Side-chain replacements in a minibinder against a Flavobacterium columnare Mrr domain protein

The target, a type IV restriction endonuclease Mrr domain-containing protein, has this sequence: MIEKDIEKAIQAGLKSTGGKLWEAEVARELSNFDKVTDFGNIYKIIKNGKKFKDAGDIDVGTSKYIIECKESVSKNIKSKDYFDQFDKYLNPKNEKYINLNGRKCVLAIKSFKDNAIDITHPVFKALQRKGVIIITDLQQIKNLR

The 73-residue starting binder is: QIYVVRMPRREYRRLLREVRRRRRERGEEAEEEETEEDMENRLLQRLLARVRARGGGASAEDYTVFDYESLLQ

The site centers on a target strand running from G40 to K47 and the loop after it, which carries K50, K51 and F52. The binder's first strand pairs with that strand, its third helix lies by the loop, and R9 on its first helix reaches target E23, D57 and D59. All structures and binding verdicts here are computed, not measured. Each step is compared with the template, meaning the best design so far.

The first step, R6N on the binder's first strand, leaves predicted affinity about the same. Arginine forms a salt bridge with target D38 and a hydrogen bond to the T37 backbone. Asparagine gives these up but hydrogen bonds to target N41 and Y43, so one set of polar contacts may substitute for the other. The template keeps R6.

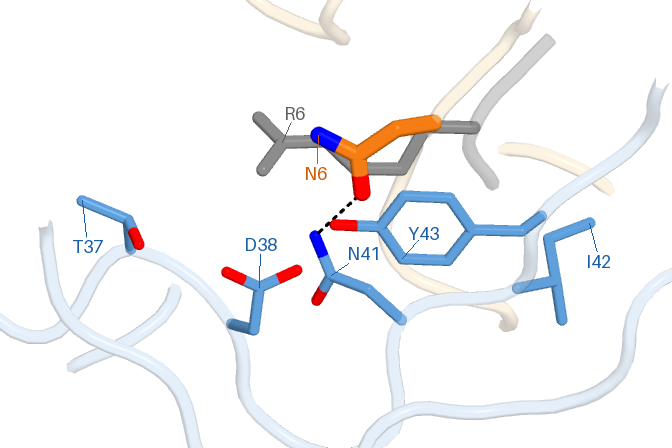
R6N beside target T37, D38, N41, I42 and Y43, with the old side chain gray, the new one orange and target residues blue. Only one of the repeated predictions is pictured each time, with dashes for its possible hydrogen bonds; only those that persist from model to model count as bonds in the text.

D38K, on the binder's third helix, makes no real difference to predicted affinity. Neither side chain holds a steady contact with the target, which probably explains why the charge reversal is tolerated. It is not adopted.

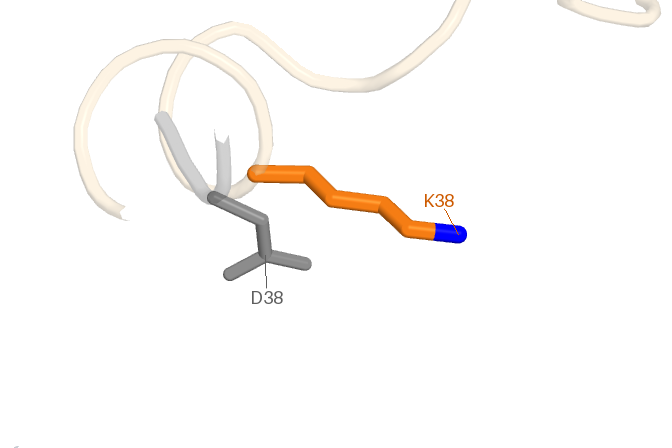
D38K, with the old binder laid onto the new pose and no target residue near enough to draw.

With Y12F, on the first helix, predicted affinity is essentially unchanged. Both rings rest against target I42 and K44, so the hydroxyl appears dispensable. Tyrosine stays.

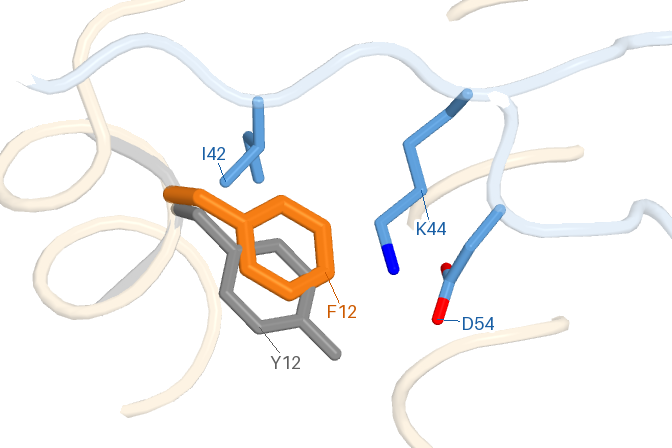
Y12F with target I42, K44 and D54.

N41L, on the third helix, gives higher predicted affinity and enters the template. Asparagine touches target F52, while leucine also lies against K50 and K51. Lysines have long nonpolar stems, so broader coverage of this loop is a plausible reason. Binder Q1 also gains backbone hydrogen bonding with target N48.

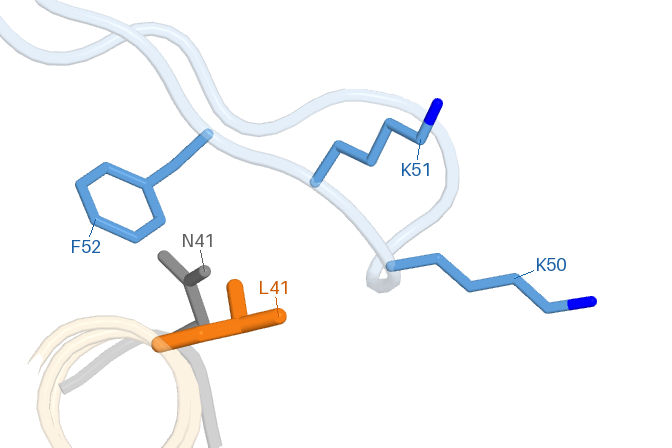
N41L with target K50, K51 and F52.

Predicted affinity is lower with L44F, a turn further along that helix. Either side chain meets target F52, but with phenylalanine, binder L41 loses touch with K50 and Q1 loses its bonds to N48. The larger ring may disturb the fit against the loop, and leucine is retained.

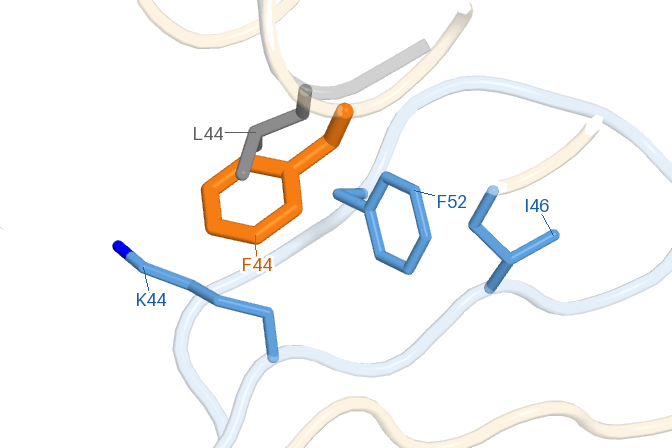
L44F with target K44, I46 and F52.

P8T, in the link between the binder's first strand and first helix, yields higher predicted affinity and is carried forward. Both residues only graze target G40 and N41, so local contacts do not explain it. Elsewhere, binder M7 settles against I42 and E40 gains a salt bridge with K51, while E40, L41 and L44 leave F52. Removing proline's backbone constraint may let the binder reseat itself.

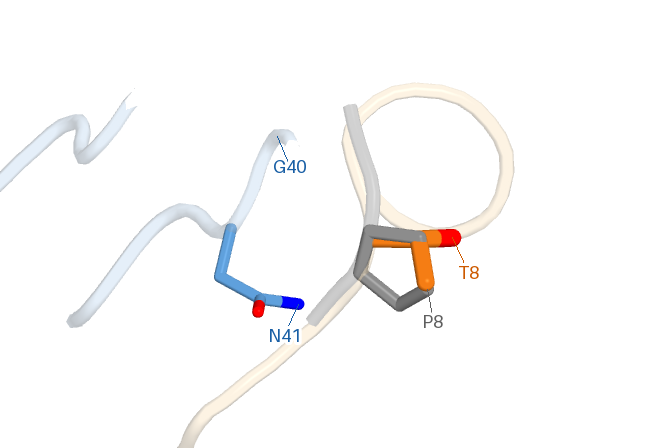
P8T with target G40 and N41.

Y3F has no appreciable effect on predicted affinity. This strand position binds target I46 through backbone hydrogen bonding, which either aromatic residue supplies. The template is unchanged.

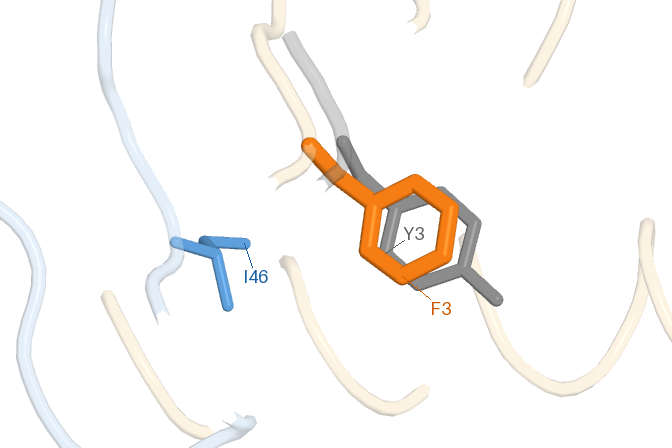
Y3F with target I46.

For V5L, predicted affinity is lower. The backbone pairing with target K44 survives, but binder L44 loses its contact with that lysine. Valine's branch next to the backbone suits a strand, and the longer leucine may also nudge the neighboring helix. Valine stays.

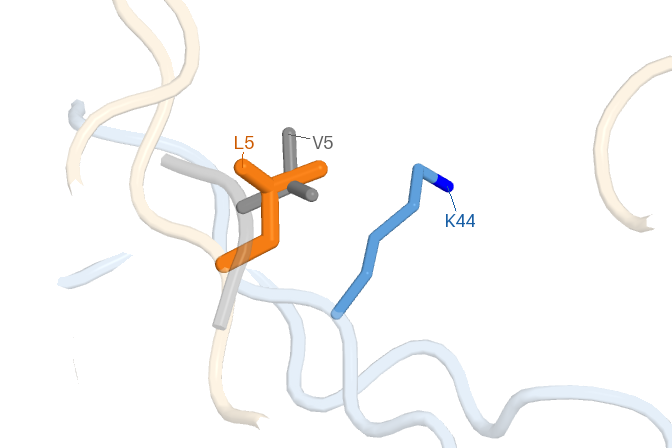
V5L with target K44.

Shortening an acid on the third helix, E40D, results in lower predicted affinity. Glutamate forms salt bridges with target K44 and K51, whereas aspartate keeps only the K44 bridge. The charge is the same, so reach is the likely difference, and the template keeps glutamate.

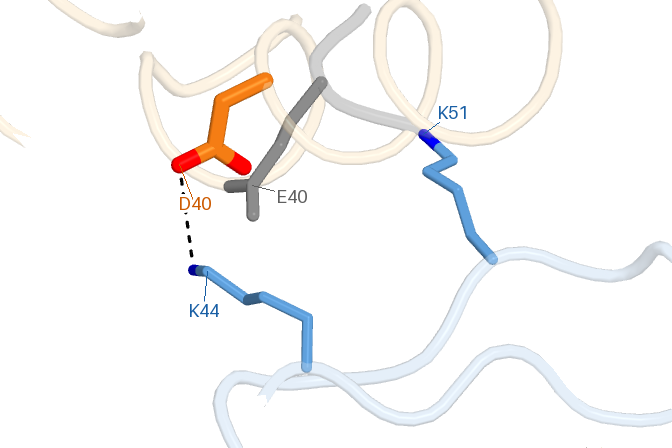
E40D with target K44 and K51.

E40R, at the same position, makes predicted affinity much lower. The salt bridges disappear and a positive charge now sits close to target K44. Repulsion in place of attraction would account for a larger penalty than shortening the acid brings. Glutamate again stays.

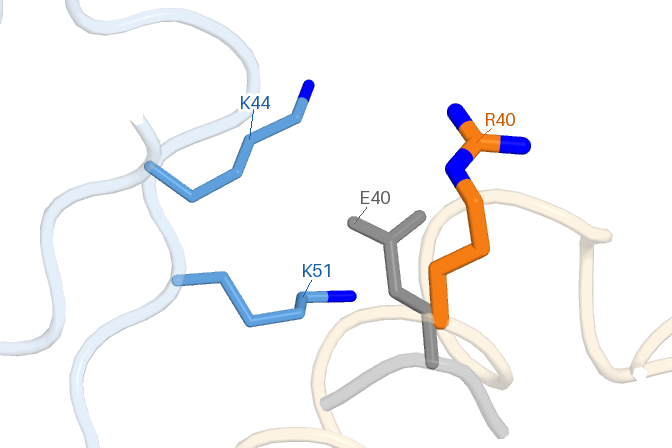
E40R with target K44 and K51.

Back on the first strand, V4E leads to lower predicted affinity and is dropped. In this template, valine lightly brushes target Y43, K44, I45 and I98. Glutamate lies against I98 and L100, nonpolar neighbors that offer its charge no partner. Binder R9 also loses its salt bridge with E23 and its backbone pairing with G40, suggesting a disturbance along the strand.

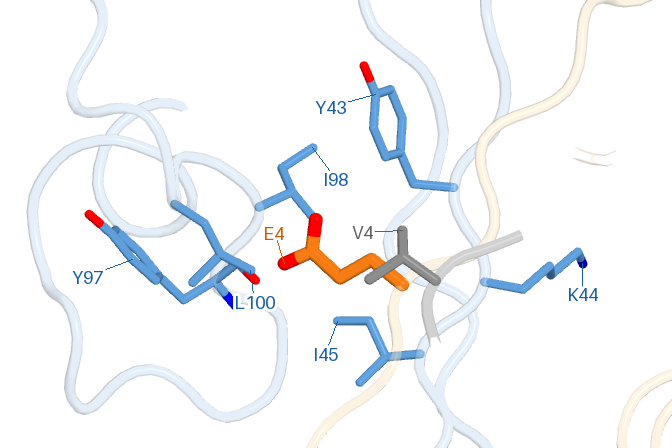
V4E with target Y43, K44, I45, Y97, I98 and L100.

With L41D, predicted affinity is higher, and aspartate joins the template. Leucine at this point touches target I46, K50 and K51. Aspartate keeps the K51 contact and adds a hydrogen bond to the F52 backbone, while binder I2, Y3 and V5 gain contacts with I45, I46 and F52, respectively. An acid plausibly suits this lysine-rich loop, although it forms no salt bridge. Since leucine improves on asparagine and aspartate on leucine, the position seems to reward fit to the loop in more than one way.

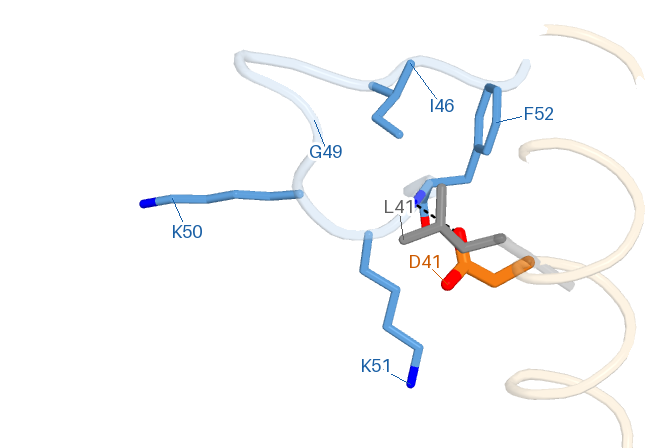
L41D with target I46, G49, K50, K51 and F52.

Predicted affinity is much lower for L48G, on the third helix. Leucine has only glancing contact with target I46 and F52, so direct contacts hardly explain a drop this large. Glycine destabilizes helices and removes bulk that may hold this one against the binder's strand, which would fit the loss of Q1's bonds to target N48. Leucine remains.

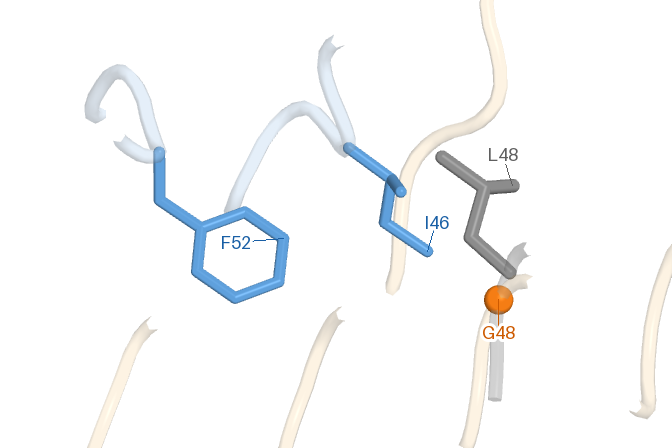
L48G with target I46 and F52.

Y3F, tried on the current template, again leaves predicted affinity level. Here both rings lie against target I46 in addition to the backbone pairing, so the hydroxyl still seems to add little. Tyrosine is kept.

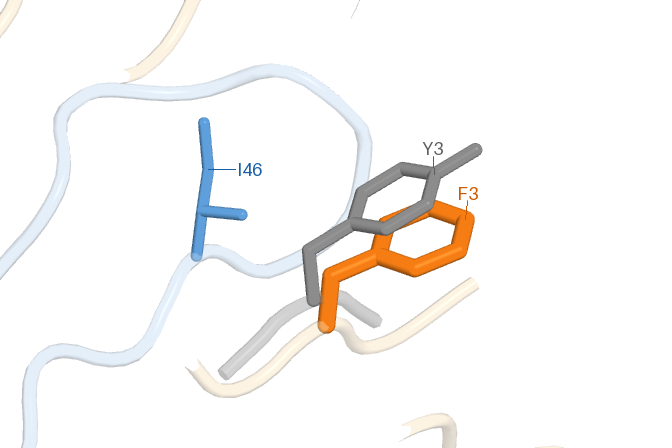
Y3F on the updated template, with target I46.

E37D, on the third helix, produces about the same predicted affinity. Glutamate has no lasting target contact, and aspartate gains a salt bridge with K51. An exposed ion pair competes with water and can be worth little, which may be the case here. The replacement is not taken up.

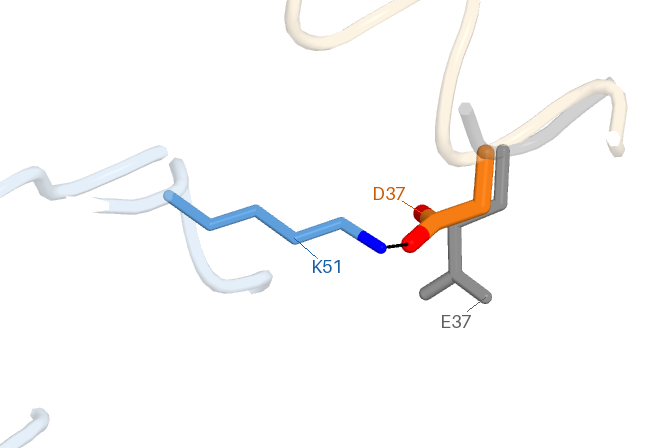
E37D with target K51.

Predicted affinity also holds steady with Y12Q. Tyrosine now touches target I42 and K44 and hydrogen bonds to the lysine, while glutamine keeps only the I42 contact. Taken with Y12F, this suggests that neither the hydroxyl nor the ring is essential. Y12 stays.

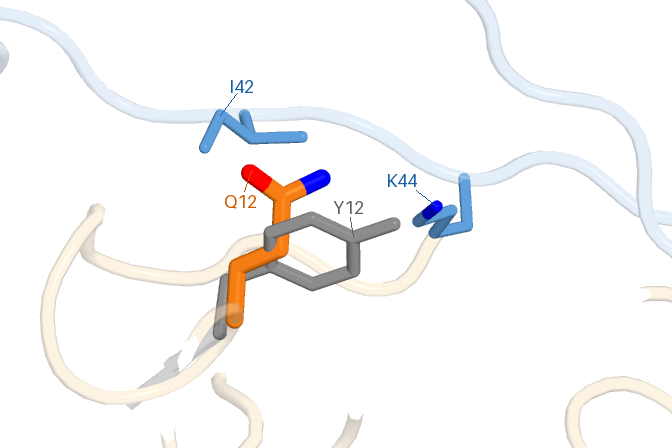
Y12Q with target I42 and K44.

M7I, on the first strand, brings much lower predicted affinity and is discarded. Both residues pair with the backbone of target I42 and touch its side chain, so those contacts do not account for the drop. Rigid, branched isoleucine may fit poorly where flexible methionine can adapt. At the strand's other end, Q1 loses its bonds to target N48.

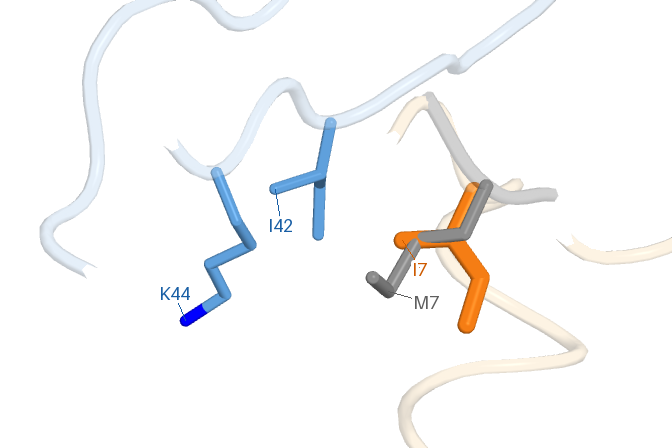
M7I with target I42 and K44.

With V4P, predicted affinity is much lower as well, and valine stays. Valine now rests against target Y43 and I45, whereas proline touches I98 instead. Proline lacks a backbone NH and is poorly suited to the middle of a strand, so it probably distorts the segment that pairs with the target.

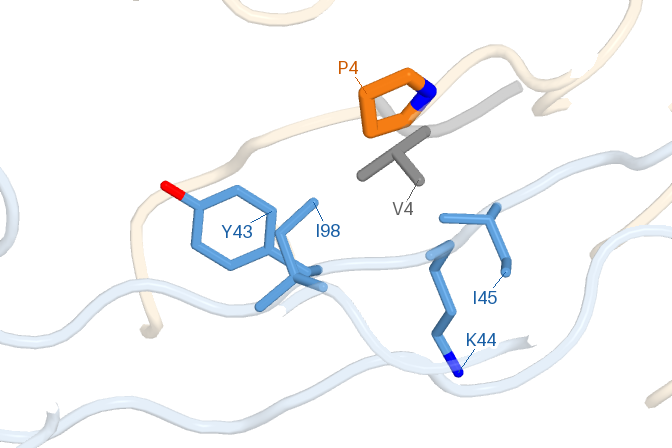
V4P with target Y43, K44, I45 and I98.

V4Y leaves predicted affinity roughly where it is, and the template keeps valine. Tyrosine gives up target Y43 but retains I45, reaches A55, I98 and L100, and hydrogen bonds to the E95 backbone. The extra contacts bring no net gain. Across the variants at this position, a largely nonpolar, strand-friendly residue appears to matter more than size.

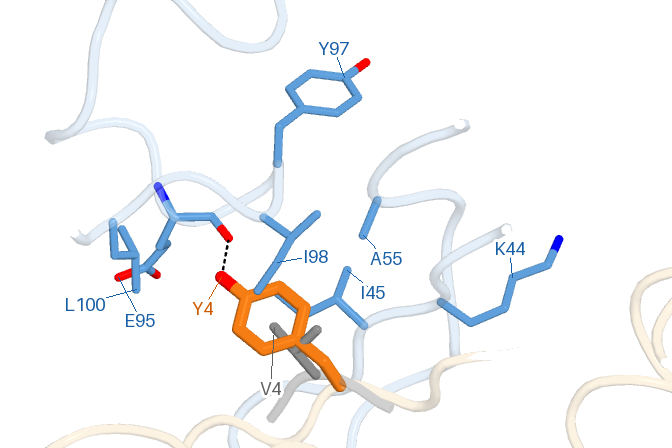
V4Y with target K44, I45, A55, E95, Y97, I98 and L100.

The best design overall is the template formed by L41D. It differs from the start by P8T and N41D, the latter reached by way of leucine. Its predicted affinity is much higher than the starting binder's, and its interface is modelled with confidence.

Its sequence is: QIYVVRMTRREYRRLLREVRRRRRERGEEAEEEETEEDMEDRLLQRLLARVRARGGGASAEDYTVFDYESLLQ

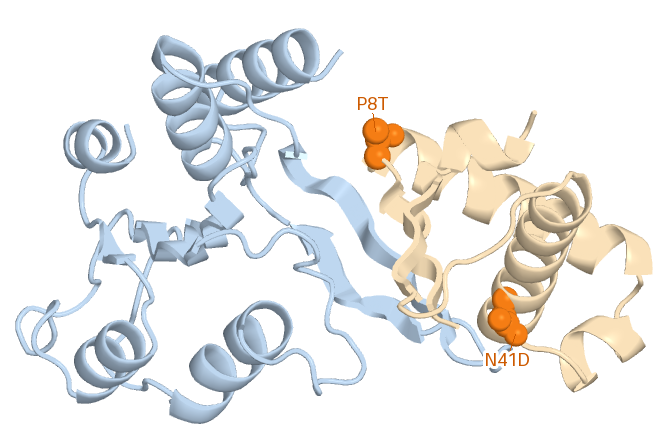
The whole final complex, with the target pale blue, the binder pale orange and the side chains that differ from the start as orange spheres.

The predictions favor a binder built around an undistorted strand, with binder positions 3, 5 and 7 pairing with the backbone of target I46, K44 and I42. They prefer valine to leucine at 5, methionine to isoleucine at 7 and threonine to proline at 8. Position 4 accepts valine or tyrosine against the nonpolar patch around target I45, but glutamate and especially proline are best avoided there. Binder R9 keeps a salt bridge with target E23 in the best design, though it is never varied.

On the third helix, the predictions favor acids facing the target's lysines: glutamate at binder position 40 for K44, and aspartate at 41 for K51 and the F52 backbone. Leucines suit 44 and 48. Avoid a shorter acid at 40 and phenylalanine at 44, and above all arginine at 40 or glycine at 48. The side chains at binder positions 3, 6, 12, 37 and 38 tolerate the replacements tried, with no predicted gain.